Client: The target is a bacterial four helix bundle protein: MAKSETIPVQIDAEKLCKHTLIITNNLNNFPKKYRFTLVDRILRITFDIHDDICNANNSYDMAQRVFYIENAIASCRKLKFYVRMCNEVLKPKCSISYWDELISGIEKQLLNWRVSTKKLL

The starting nanobody is: QVQLQESGGGLVQAGGSLRLSCAASGSISSNYFMGWYRQAPGKQRELVAVIHSGRTLYADSVKGRFTISRDNAKNTVYLQMDSLRPEDTAVYYCNASHSGSPDLDYWGQGTQVTVSS

Consultant: All structures and binding effects discussed here are computed predictions, not laboratory measurements.

Client: Numbering sequentially along each chain, is the binder variant Thr56Tyr, Leu57Ser, Ser101Phe a gain or a loss?

Consultant: A predicted gain, so it becomes the parent sequence. In CDR2, Ser57 keeps leucine's contact with target Phe67 but gives up Val66 and Glu70, while Tyr56 grazes target Phe67 and Asn71. In CDR3, Phe101 brushes target Tyr60. Elsewhere, binder Leu47 meets target Ala63, binder His98 gains a backbone hydrogen bond to Tyr60, and binder Lys63 nears the like-charged target Arg114. No single mutation can take the credit.

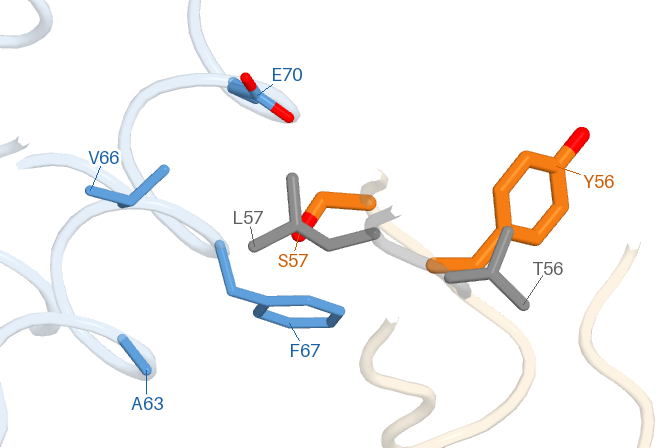
Leu57Ser and Thr56Tyr near target Val66, Phe67 and Glu70, with old side chains gray, new ones orange and target residues blue. Only one of the repeated predictions is pictured each time, with dashes for its possible hydrogen bonds; the discussion ignores those that don't recur across predictions.

Client: Would Phe33Leu, Ser57Ile and Ser99Asn hurt the binder's grip?

Consultant: Yes, predicted binding weakens sharply, and no reliable pose emerges. In the parent sequence, CDR1's Phe33 lies against target Gln64, Phe67 and Tyr68. Leucine may be a poor substitute for that broad ring.

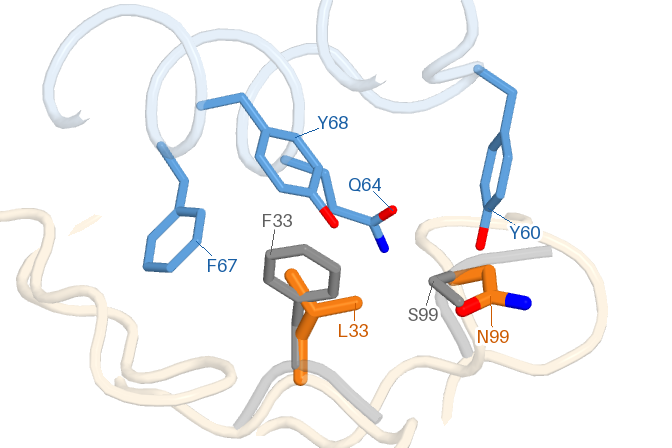
Phe33Leu and Ser99Asn overlaid on the parent pose, near target Tyr60, Gln64, Phe67 and Tyr68.

Client: Would Tyr56Leu, Ser57Arg and Pro102Glu be a step backward?

Consultant: Yes, a large predicted one, with no dependable placement. Charges replace Ser57 and Pro102, which rest on the target's Phe67 and Tyr60 rings, but the cause is unclear.

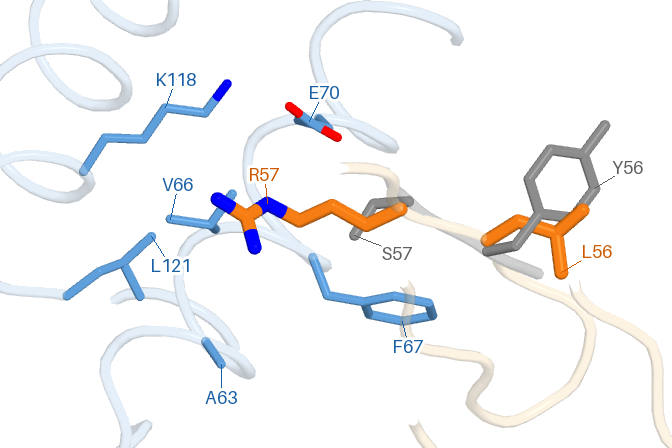
Ser57Arg and Tyr56Leu overlaid on the parent pose, near target Phe67, Glu70 and Lys118.

Client: Is the binder worse than the parent sequence after Tyr56Asn, Ser57Thr and Ser97Leu?

Consultant: Yes, it is expected to bind far worse, and its pose is uncertain. Ser97 only skims target Gln64; leucine might crowd that spot, though the CDR2 mutations could equally be responsible.

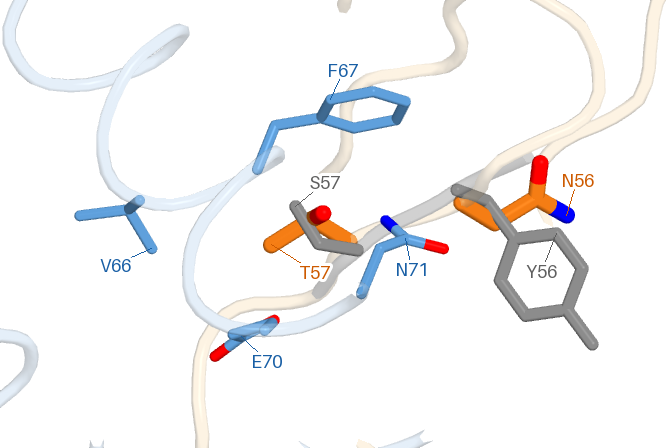
Ser57Thr and Tyr56Asn overlaid on the parent pose, near target Phe67, Glu70 and Asn71.

Client: Do Phe33Met, Tyr58Trp and Ser97Trp help or hurt?

Consultant: They hurt badly in the prediction, leaving no trustworthy complex. A flexible chain replaces the Phe33 ring, and tryptophans replace residues that just reach target Glu70 and Gln64. Lost aromatic packing and excess bulk are both plausible causes.

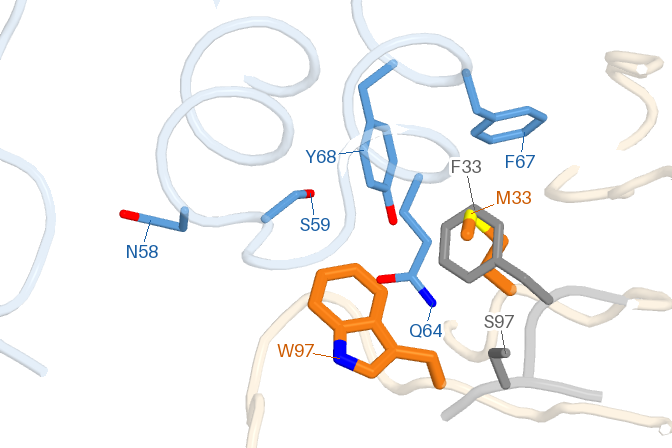
Phe33Met and Ser97Trp near target Gln64, Phe67 and Tyr68.

Client: Is Pro102Lys alone a gain or a loss?

Consultant: Seemingly neither; a predicted wash, so the parent sequence stays. Lysine leans on target Tyr60 as proline does, perhaps through the hydrocarbon part of its side chain.

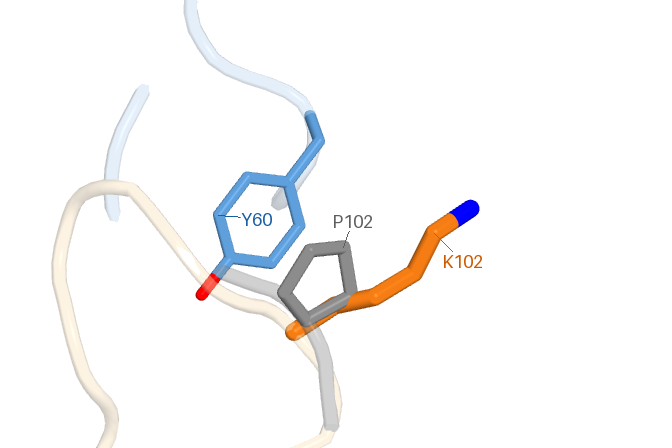
Pro102Lys beside target Tyr60.

Client: Would Ser57Trp, Gly100Val and Phe101Trp loosen the grip?

Consultant: Yes, modelled binding falls steeply, with no convincing pose. All three add bulk, at 57 beside target Phe67 and at 100 and 101 near target Tyr60. Losing glycine may also restrict CDR3's shape.

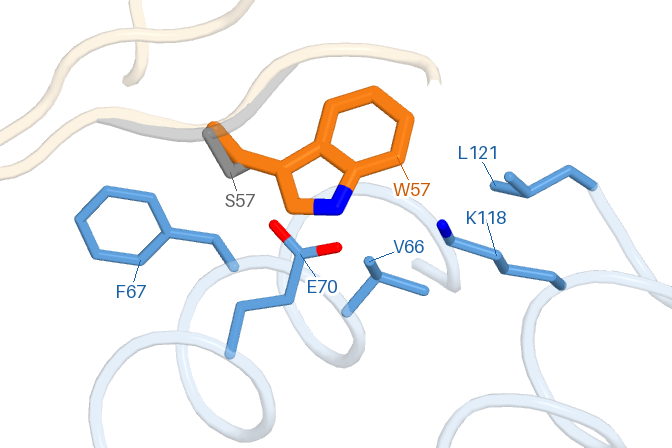
Ser57Trp overlaid on the parent pose, near target Val66, Phe67, Glu70 and Lys118.

Client: Would His98Gly, Ser99Asn and Gly100Pro set the binder back?

Consultant: Yes, predicted binding worsens. Asn99 gains a hydrogen bond to target Tyr68, and Pro100 makes only glancing contacts. Gly98 keeps the backbone bond to target Gln64 but loses the one to Tyr60, possibly because glycine and proline reshape the loop.

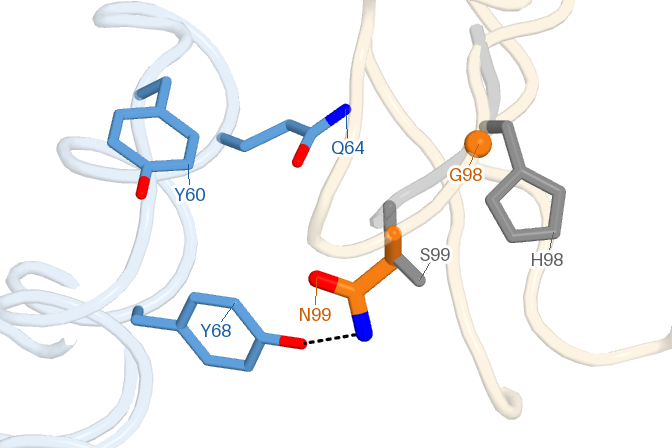
Ser99Asn and His98Gly near target Tyr60, Gln64 and Tyr68.

Client: Is the binder worse after Pro102Gly?

Consultant: Yes, it is predicted to bind worse. Position 102 lets go of target Tyr60, and binder His98 loses its backbone bond to that residue. Since lysine is tolerated, having a side chain here seems to matter more than proline's rigidity.

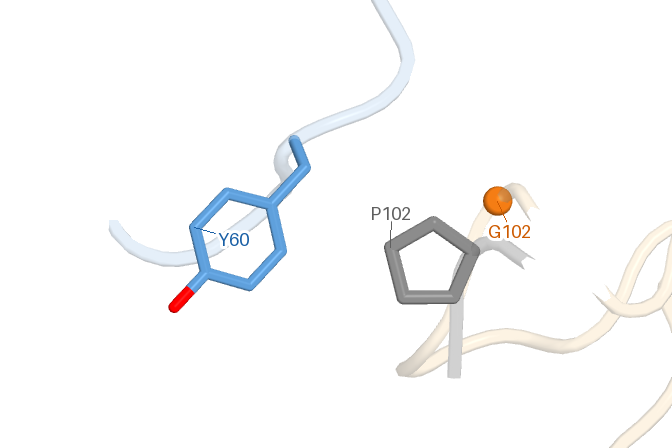
Pro102Gly beside target Tyr60.

Client: Do Ser97Ala, Phe101Arg and Pro102Lys help or hurt?

Consultant: They help predicted binding, and this variant becomes the parent sequence. Ala97 lightly touches target Tyr60 as well as Gln64, while Arg101 grazes Tyr60 and Lys102 rests on it, like their predecessors. Such similar contacts don't explain the gain. Pro102Lys alone is neutral, so at least one other mutation probably contributes.

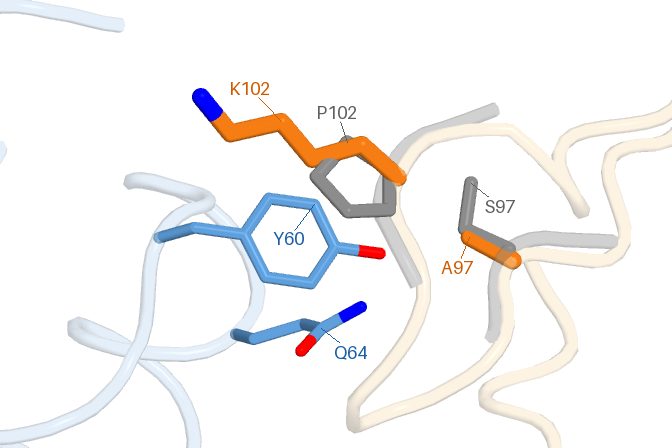
Ser97Ala and Pro102Lys near target Tyr60 and Gln64.

Client: Is the Phe33Val, Tyr56Ser, His98Tyr variant a gain or a loss?

Consultant: A heavy predicted loss, without a credible pose. Valine probably cannot span target Gln64, Phe67 and Tyr68 as Phe33 does, and replacing His98 might disturb its backbone bonds to the target.

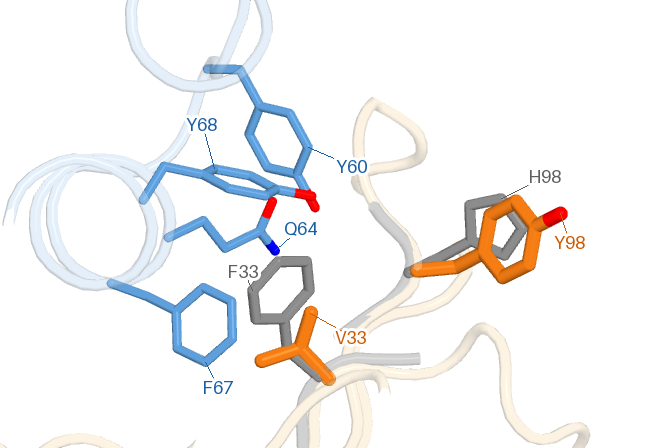
Phe33Val and His98Tyr overlaid on the parent pose, near target Tyr60, Gln64, Phe67 and Tyr68.

Client: Would Tyr56Leu, Ser57His and Tyr58Trp hurt the grip?

Consultant: Yes, computed binding is much weaker. His57 reaches beyond target Phe67 to Val66 and Glu70, but positions 56 and 58 lose their faint contacts with target Asn71 and Glu70. Binder Leu47 also leaves target Ala63, suggesting that the nanobody sits differently.

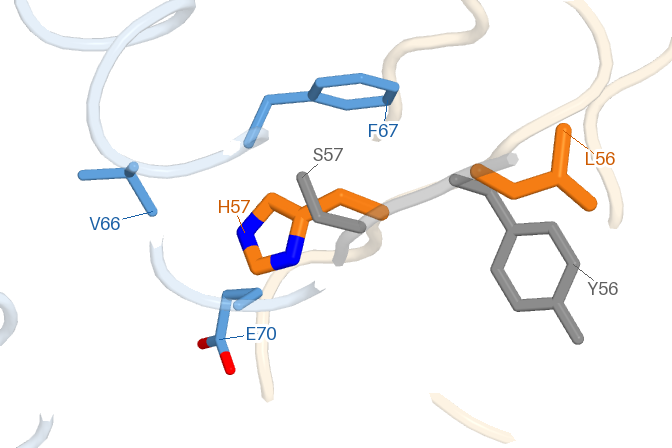
Ser57His and Tyr56Leu near target Val66, Phe67 and Glu70.

Client: Would Tyr56Thr, Ser57Leu and His98Asn be a step backward?

Consultant: Yes, binding is expected to worsen. Leu57 regains target Val66 and Glu70, yet Asn98 lacks the backbone bonds to target Tyr60 and Gln64, and binder Leu47 again parts from Ala63. Those losses may outweigh the added packing.

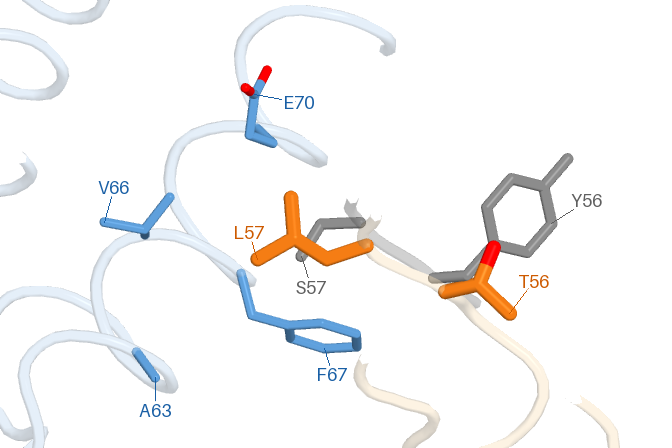
Ser57Leu and Tyr56Thr near target Ala63, Val66, Phe67 and Glu70.

Client: Is the binder worse than the parent sequence after Ser57Tyr?

Consultant: No, it is predicted to bind better, and the mutation is kept. Where serine meets only target Phe67, tyrosine also covers Val66, Glu70 and Lys118. A ring with a polar tip plausibly suits this hydrophobic patch bordered by charges. In this complex, binder Tyr56 also has a backbone hydrogen bond to target Asn71.

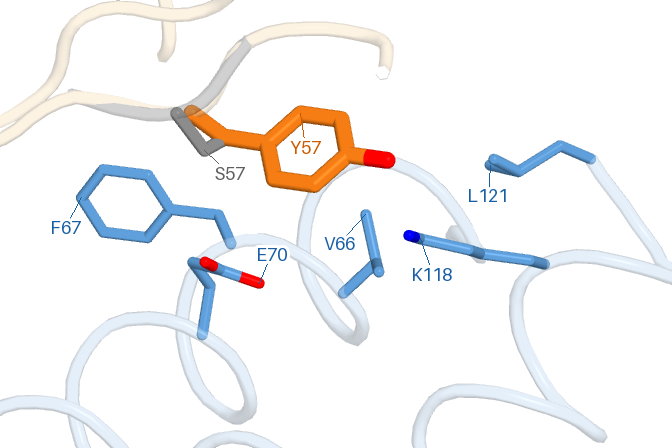
Ser57Tyr near target Val66, Phe67, Glu70 and Lys118.

Client: Do Tyr56Thr, Tyr57Leu and Lys102Arg help or hurt?

Consultant: They hurt predicted binding greatly. Leu57 falls short of target Lys118, and Thr56 lacks the bond to target Asn71. In the framework, Leu47 loses target Ala63 and Lys63 loses a salt bridge with target Glu70. Arg102 still lies on target Tyr60, making the CDR2 mutations the likelier cause.

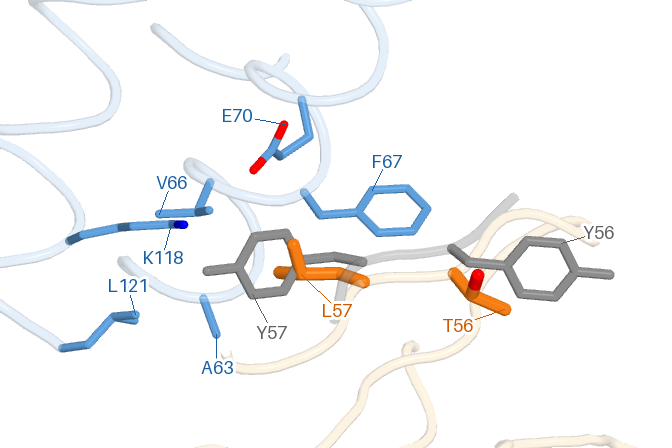
Tyr57Leu and Tyr56Thr near target Ala63, Phe67, Glu70 and Lys118.

Client: Is Tyr56Leu alone a gain or a loss?

Consultant: A predicted loss. The backbone bond to target Asn71 survives, but binder Tyr57 slips off target Lys118. Tyr56 may therefore help by positioning its neighbor.

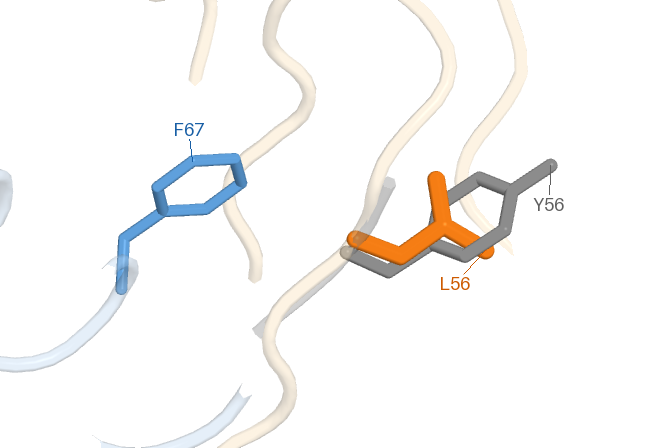
Tyr56Leu near target Phe67.

Client: Would Phe33Ile, His52Val and Arg55Ser weaken the grip?

Consultant: Yes, severely in the prediction, and no clear pose remains. All three original residues press on target Phe67, and Arg55 also contacts target Asn71 and forms a salt bridge with Asp52. Smaller, uncharged replacements probably dismantle that cluster.

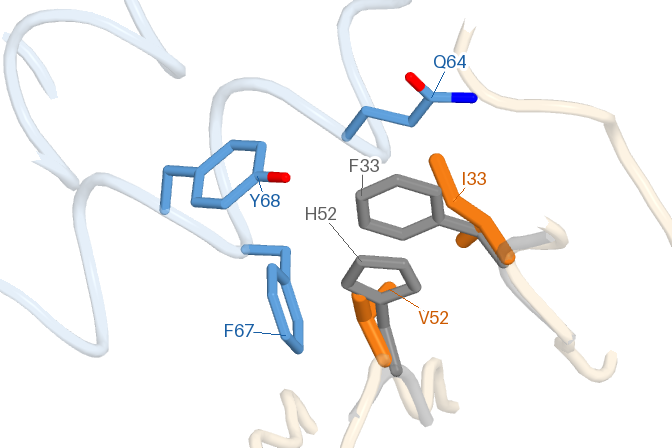
Phe33Ile and His52Val overlaid on the parent pose, near target Gln64, Phe67 and Tyr68.

Client: Which design is best overall?

Consultant: The one carrying Thr56Tyr, Leu57Tyr, Ser97Ala, Ser101Arg and Pro102Lys relative to the start. It is predicted to bind far better than the starting nanobody, with a confidently modelled interface: QVQLQESGGGLVQAGGSLRLSCAASGSISSNYFMGWYRQAPGKQRELVAVIHSGRYYYADSVKGRFTISRDNAKNTVYLQMDSLRPEDTAVYYCNAAHSGRKDLDYWGQGTQVTVSS

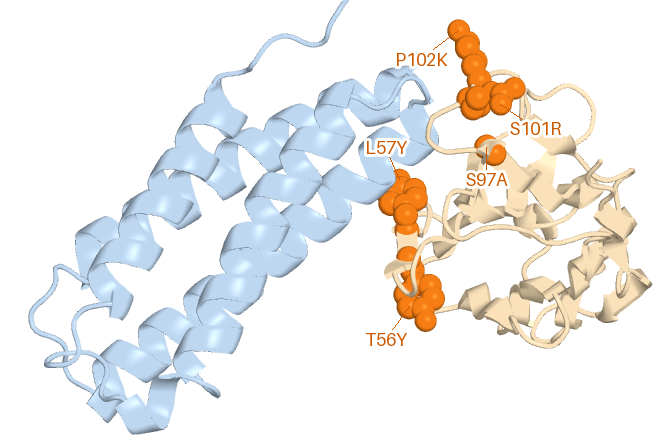
The final complex, with the target pale blue, the binder pale orange and side chains that differ from the start as orange spheres.

Client: What does this target want from a binder?

Consultant: The predictions favor surrounding target Phe67 with binder Phe33, Val50, His52, Arg55 and Tyr57. Single mutations support tyrosine at 57, which reaches target Lys118, and tyrosine at 56 beside it. Salt bridges join binder Arg55, Asp60 and Lys63 to target Asp52, Lys118 and Glu70 respectively, while the binder's hydrophobic Leu47 covers target Ala63 and Leu121.

In CDR3, they favor keeping His98's backbone bonds to target Tyr60 and Gln64, with proline or lysine at 102 against Tyr60.

They disfavor glycine at 102 and leucine at 56. Every variant replacing Phe33 or His98, or putting a bulky residue at 97, also fares worse, although those mutations always come with others, so their individual costs remain uncertain.